# Editing a nanobody against a Bacillaceae DUF1428 family protein

Target, a DUF1428 family protein: MYTVLCFFRVKKKNVEQFVKMTRKSGDILESHGTISHHVYFSNMLTGRQGSMGVLNLMEVDEDEELLMAQSVFNSEDHYYEVMKSVKSNDMIHYLDEYLKDLVEMTRVVTSSFTTKHPQ

Starting nanobody (VHH): QVQLVESGGGVVQPGRSLRLSCAASGSISSIFEMGWYRQAPGKQRELVASIRLRNGRTNYADSVKGRFTISRDNSKNTMYLQMNSLKPEDTAVYYCYALNFDGSFPIFGKIEDYWGQGTQVTVSS

Modelled complex:
């Protein structure tokens, strides 16, 4: 399993549109083989039992919401095959440009994780 | 902002070998695949071979399986195509390509493709 996990700081006024457009992108990704794509609203972001919370790592302004999106793939190879499959898809690229206008890209936090130990 | 420079093309007799090289420079840290296409006169461009850089997985066109081998230097800046048992139907311009994905999740960014200038391979007596 391979997963791509992203955090977005989105102005509250833009959250509805961001979620709507990200849903559309997720539908396209799933139609091209992505196992699942979901956007999550923040819930509990403070530390528990001496742990750090996400707010210790990411500053979220009062007029923003922190959203997390996750896409799941069978493998890193599968992830790249899906990316190649959508390379010429005009709608997904339009949605990508739209979403970039709703966030500050330098404050987007990106990550990927795998259940297979990298070599 | 990725530059690809091919070398190693030429004229050879049937049954002989050639080795193509492709040197990559510039912003290469996000390249995930490299490979070769070829185009003969009056024909469509076709994939010859590709290699996935992170895990070394290769793919070959049926017409070259068992004769051609794609590989990369341990330095990760140069890719090679070893072409053995060359046939007249292998005559084409060979193009090195690279696929870059420097995107943010989930699809922020897109795959960018980069191409070399091409190198002529001619197999004839």
């Amino acid at each position: 399993m391979y997963t791509v996990l992203c955090f977005f700081r989105v102005k509250k006024k833009n959250v509805e549109q961001f979620v709507k457009m990200t849903r559309k992108s997720g539908d396209i990704l799933e139609s091209h083989g992505t196992i699942s794509h979901h956007v999550y609203f923040s819930n509990m972001l403070t530390g528990r039992q001496g742990s750090m919370g996400v707010l210790n790592l990411m500053e979220v302004d009062e007029d923003e919401e922190l959203l997390m999106a996750q896409s799941v793939f069978n493998s890193e190879d599968h992830y790249y095959e899906v990316m190649k499959s959508v390379k010429s898809n005009d709608m997904i690229h339009y949605l990508d440009e739209y979403l970039k206008d709703l966030v500050e890209m330098t404050r987007v936090v990106t990550s990927s994780f795998t259940t297979k130990h990298p070599q | 902002q990725v530059q690809l420079v091919e070398s190693g093309g030429g004229v050879v007799q049937p049954g002989r070998s050639l080795r193509l090289s492709c040197a990559a420079s510039g912003s290469i840290s996000s390249i995930f695949e490299m490979g070769w296409y070829r185009q003969a006169p009056g024909k469509q461009r076709e994939l010859v071979a590709s290699i996935r850089l992170r895990n070394g997985r290769t793919n070959y066109a049926d017409s070259v399986k068992g004769r051609f081998t794609i590989s990369r230097d341990n330095s990760k800046n140069t890719m090679y195509l070893q072409m053995n048992s060359l046939k007249p139907e292998d005559t084409a311009v060979y193009y090195c390509y690279a696929l870059n994905f420097d995107g943010s999740f989930p699809i922020f960014g897109k795959i960018e493709d980069y191409w070399g200038q091409g190198t002529q391979v001619t197999v004839s007596s």

The site combines a charged helical surface, from target E76 to K87, with a largely hydrophobic region around target C6, F8, H37 and L99. The binder's CDR1 and CDR2 loops start on the helical surface, while CDR3 spans both areas. Numbering runs sequentially along each chain, without an antibody scheme.

All structures and outcomes here are computed predictions, untested by experiment. Each variant is built from and compared with the incumbent, the best design so far.

## F101P and G109K

Problem: What follows from putting proline and lysine into CDR3?

Solution: Predicted affinity decreases, so the starting design stays. Binder F101 lies against target Y79, Y80 and M83, whereas proline makes no lasting contact. Binder 109 only grazes the target as either glycine or lysine, making lost hydrophobic packing the likelier cause.

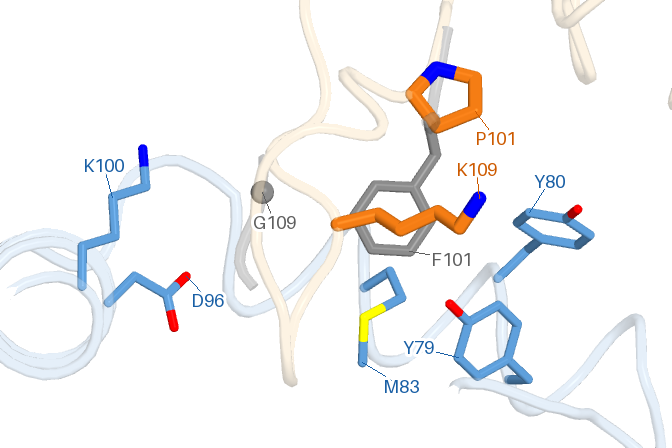
F101P and G109K near target Y79, Y80, M83 and D96, with old side chains gray, new ones orange and target residues blue. The close-ups each come from a single predicted structure, whose polar contacts are dashed; the text goes by what most predictions agree on, which may be fewer bonds.

## R52F, N55S and I107F

Problem: How do two CDR2 edits fare alongside a new CDR3 ring?

Solution: This variant is predicted to bind better and becomes the incumbent. Binder I107 only skims the target, but F107 nestles among target F8, L99, K100, M105 and V108. R52F trades salt bridges with target D77 and E81 for packing, and removes a positive charge near target K84. N55S preserves a hydrogen bond to target D77. Hydrophobic burial and reduced repulsion may both contribute.

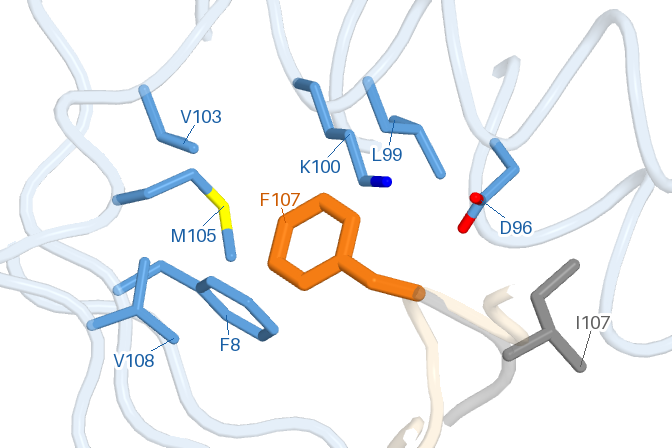
I107F with target F8, L99, K100, M105 and V108.

## F101I and I111V

Problem: What happens when two hydrophobic CDR3 side chains shrink?

Solution: The modelled interaction gets stronger, and both edits carry forward. Binder I101 retains target Y79 and M83 but leaves Y80, which binder R54 now touches. Binder V111 retains target M83 and K87 but leaves K84. These contacts do not clearly explain the gain.

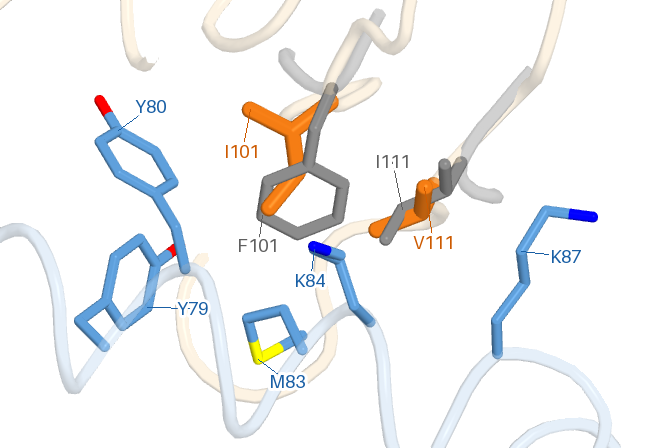
F101I and I111V with target Y79, Y80, M83, K84 and K87.

## F32P, E112D and D113I

Problem: How does a CDR1 proline combine with edits to two CDR3 acids?

Solution: Predicted affinity decreases sharply, and the incumbent stays. Binder F32 touches target Y80 and K84, while proline reaches only Y80. D113I keeps contact with target K87 but forfeits the salt bridge; binder 112 remains peripheral. Either loss could matter.

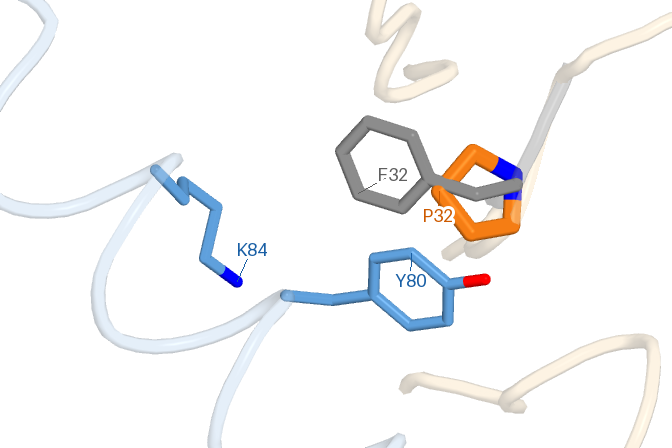
F32P with target Y80 and K84.

## F32L and F105K

Problem: What comes of replacing phenylalanines in CDR1 and CDR3?

Solution: The variant is predicted to bind much worse and is dropped. F32L loses target K84. Binder F105 has no stable contact in this incumbent, and lysine adds a salt bridge to target D96, yet the pose shifts. The new charge pair apparently cannot offset the other changes.

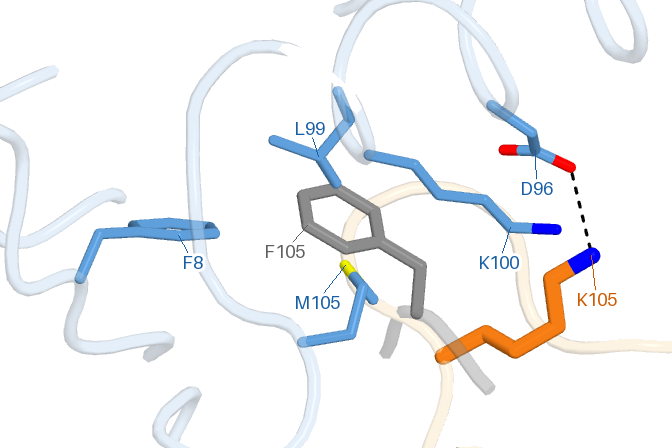
F105K with target F8, D96, L99 and K100.

## F52P, F107H and D113N

Problem: What do a CDR2 proline and two polar CDR3 replacements do?

Solution: The modelled interaction gets far weaker, so the incumbent remains. Beforehand, binder F52 meets target D77 and E81, binder F107 touches just target F8, and binder D113 pairs with target K87. The variant cannot be placed reliably, so its contacts offer no explanation.

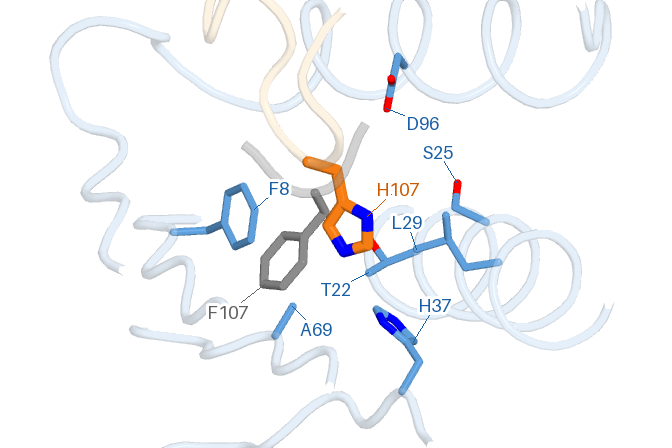
F107H with target F8, T22, L29 and H37.

## L99D and I101Y

Problem: How does CDR3 respond to aspartate and tyrosine?

Solution: Predicted affinity is essentially unchanged, and neither edit is kept. L99D reduces packing against target K84 to a glancing touch, while I101Y adds target Y80 to Y79 and M83. The effects may cancel, or both may be small.

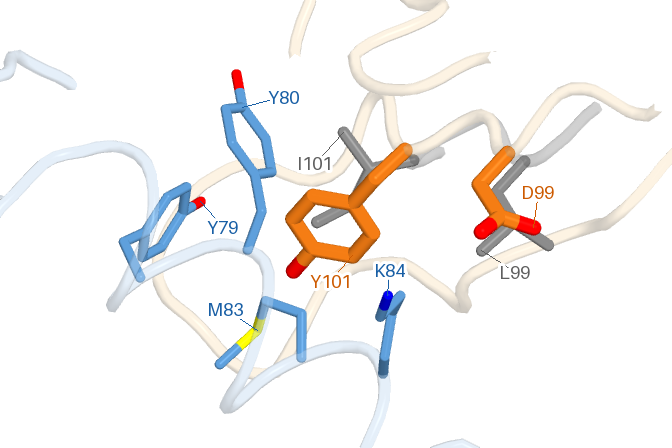
L99D and I101Y with target Y79, Y80, M83 and K84.

## F107S, K110Q and V111E

Problem: What results from serine, glutamine and glutamate in CDR3?

Solution: Predicted affinity decreases greatly, leaving the incumbent in place. F107S swaps packing on target F8 for a hydrogen bond to D96. V111E loses target M83 but forms a salt bridge with K87, and K110Q loses a faint contact with target H93. Here, polar bonds seem poor substitutes for hydrophobic contact, perhaps because polar groups must shed water to form them.

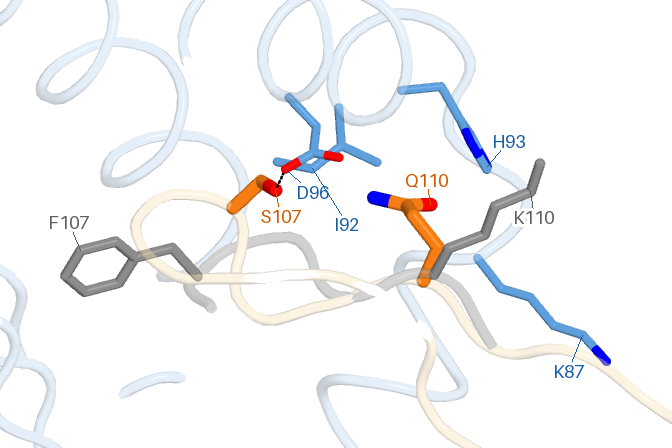
F107S and K110Q with target K87, H93 and D96, the old binder overlaid on the new pose.

## F32R and R57K

Problem: How do arginine in CDR1 and lysine in CDR2 fare?

Solution: The variant is predicted to bind worse and is set aside. The pose moves, F32R keeps target Y80 but loses K84, and R57K gives up the salt bridge to target D77. Like proline and leucine, arginine misses target K84, suggesting that phenylalanine's ring suits this surface.

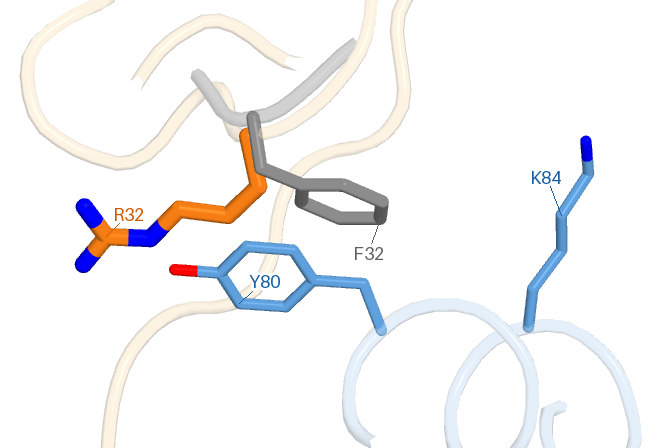
F32R with target Y80 and K84.

## F107P and D113E

Problem: What do proline and a longer acid do in CDR3?

Solution: Predicted affinity increases, making this the incumbent. Binder 107 leaves target F8 for V4, L29, H37 and S71, with a backbone hydrogen bond to target Y79. Binder F105 now settles among target F8, F18, L99, K100, V103 and M105, with a backbone hydrogen bond to D96. D113E preserves the salt bridge to target K87. Proline restricts the backbone and may shape the loop favorably, though neither edit is isolated.

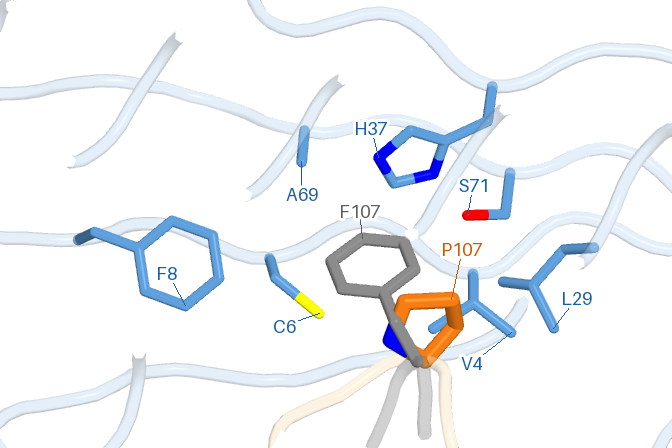
F107P with target V4, F8, L29, H37 and S71.

## P107F and V111I

Problem: What if two CDR3 positions regain earlier residues?

Solution: The modelled interaction gets weaker, and the incumbent holds. Binder F107 takes up target F8 and L99, abandoning V4, L29 and S71, while binder F105 loses target F8, F18 and its bond to D96. V111I keeps the same partners. The two phenylalanines may compete for one patch.

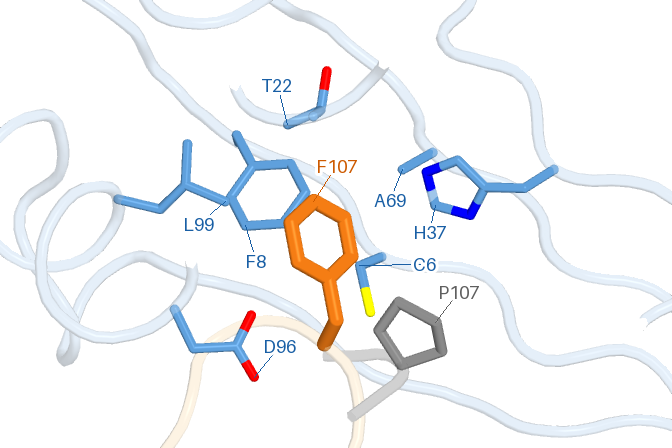
P107F with target F8, T22, H37, A69 and L99.

## I101Y, F105Y and P107F

Problem: How do three aromatic replacements affect CDR3?

Solution: Predicted affinity decreases, so none is kept. In a shifted pose, binder Y105 hydrogen-bonds to target H37 but leaves F18 and L99. P107F loses target V4, S71 and the backbone bond to Y79. I101Y retains its partners, so the rearranged loop tip seems the likelier cause.

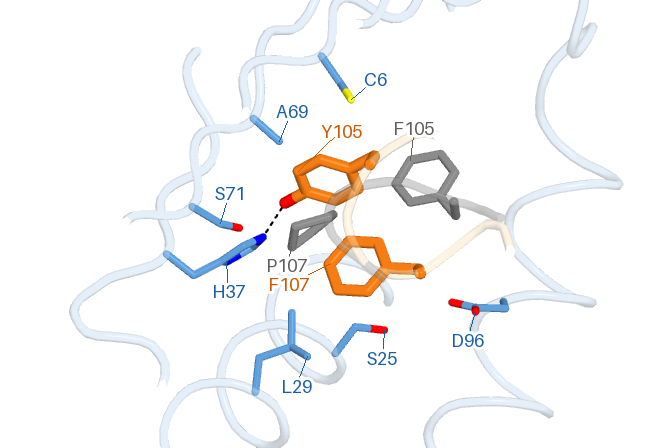
F105Y and P107F with target C6, L29 and H37, the old binder overlaid on the new pose.

## F52Y, F105V and V111T

Problem: What happens with tyrosine in CDR2, plus valine and threonine in CDR3?

Solution: This variant is predicted to bind worse and is discarded. F105V keeps target F8, L99 and K100 but no longer reaches F18, V103 or M105. V111T exchanges packing against target M83 for a hydrogen bond to its backbone. F52Y adds hydrogen bonds to target E81 and K84, apparently too little to repay the lost packing.

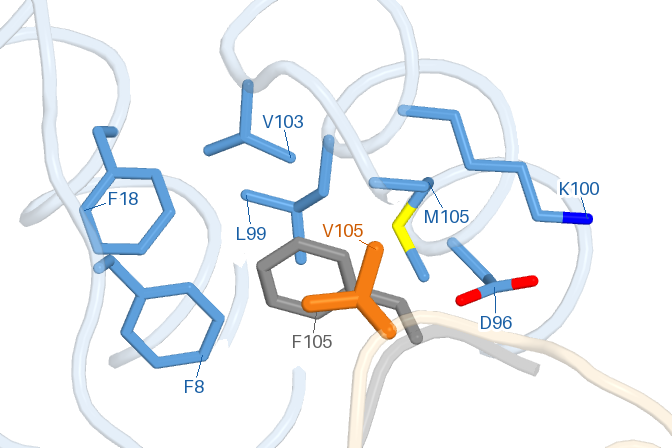
F105V with target F8, F18, L99, V103 and M105.

## I101Y, F105Y and V111I

Problem: How do three larger CDR3 side chains fare with binder P107 retained?

Solution: The modelled interaction weakens, and the incumbent stays. The pose shifts as binder Y105 leaves target F18 and D96 for C6, T22, H37 and A69. V111I loses target M83 but gains a backbone bond to K87; I101Y keeps its partners. Displacement of binder 105 is again a plausible cause.

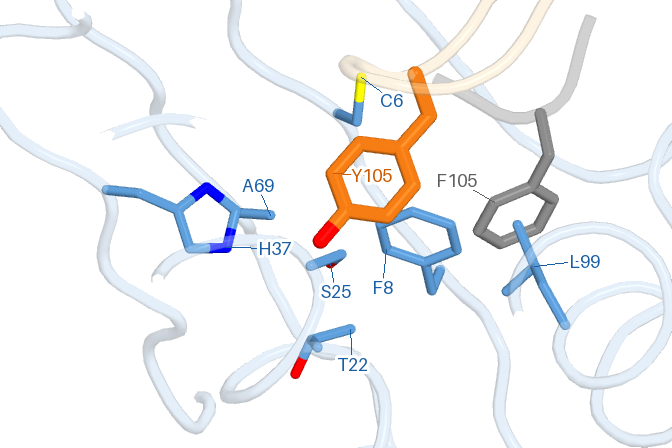
F105Y with target C6, F8, T22 and H37, the old binder overlaid on the new pose.

## R57S and F105Y

Problem: What does a CDR2 serine do alongside this CDR3 tyrosine?

Solution: Predicted affinity decreases, and both edits are dropped. R57S turns what is now a marginal contact with target D77 into a hydrogen bond. However, the pose changes, F105Y loses target F8 and F18, and binder P107 loses target V4, S71 and Y79. The hydroxyl may fit poorly in phenylalanine's nonpolar pocket.

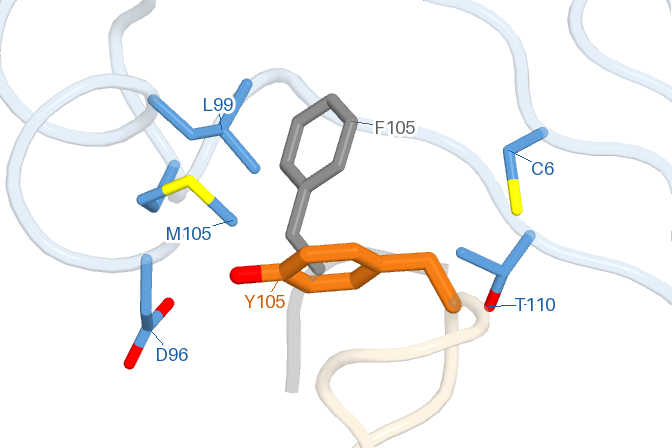
F105Y with target C6, L99 and M105, the old binder overlaid on the new pose.

## F105Y and F108Y

Problem: What follows from adding hydroxyls to two CDR3 rings?

Solution: The variant is predicted to bind worse, so the incumbent stands. F105Y again loses target F18 and the backbone bond to D96. F108Y leaves target V86, I92, H93 and D96 for S25 and a hydrogen bond to H37. Either displacement could be responsible.

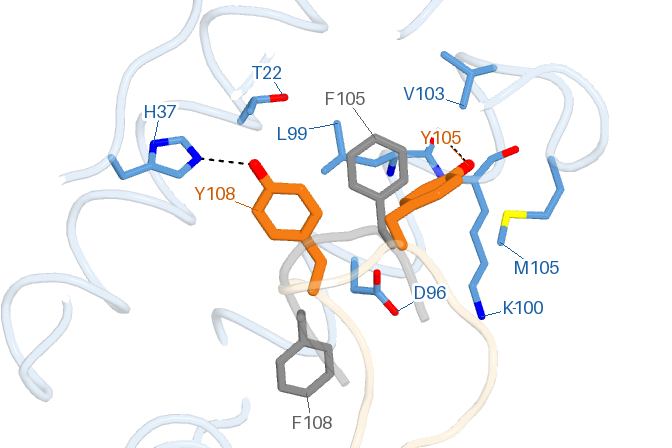
F105Y and F108Y with target H37, D96, L99 and M105.

## R54Y, L99E and I101V

Problem: How does a CDR2 tyrosine combine with glutamate and valine in CDR3?

Solution: The modelled interaction gets much weaker, and the edits are rejected. R54Y loses the salt bridge to target E76. L99E replaces packing on target K84 with a salt bridge and hydrogen-bonds to target Y80, while I101V keeps its partners. The pose shifts and binder F105 leaves target F18 and D96, so the losses probably outweigh the new bonds.

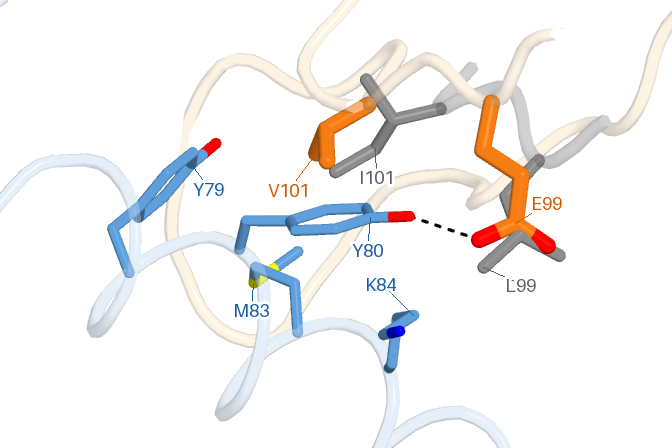
L99E and I101V with target Y79, Y80, M83 and K84.

## The resulting design

The best design carries R52F, N55S, F101I, I107P, I111V and D113E. It has a confidently modelled interface and is predicted to bind far better than the start.

Final sequence: QVQLVESGGGVVQPGRSLRLSCAASGSISSIFEMGWYRQAPGKQRELVASIFLRSGRTNYADSVKGRFTISRDNSKNTMYLQMNSLKPEDTAVYYCYALNIDGSFPPFGKVEEYWGQGTQVTVSS

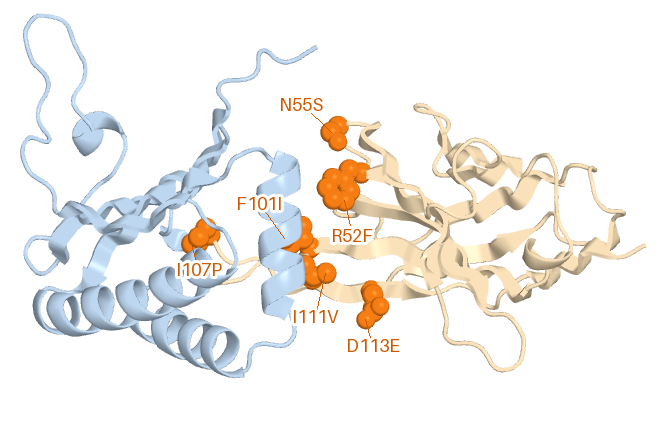
The whole final complex, with the target pale blue, the binder pale orange and side chains that differ from the start as orange spheres.

## What this target wants

The predictions favor a hydrophobic CDR3 tip: binder F105 against target F8, F18 and L99, binder P106 and P107 across the target's strands, and binder F108 beside target V86 and I92. Nearby, they favor compact nonpolar residues at binder 101 and 111 around target M83, although tyrosine appears tolerable at 101.

Along the charged helical surface, they favor binder F32 against target Y80 and K84, binder F52 and S55 at target D77, binder R54 paired with target E76, and an acid at binder 113 for target K87.

Because edits come in groups, these preferences are inferences. The predictions argue against replacing binder F32, removing the charge at 113, shrinking or adding polarity to F105, and trading hydrophobic packing for new hydrogen bonds or salt bridges.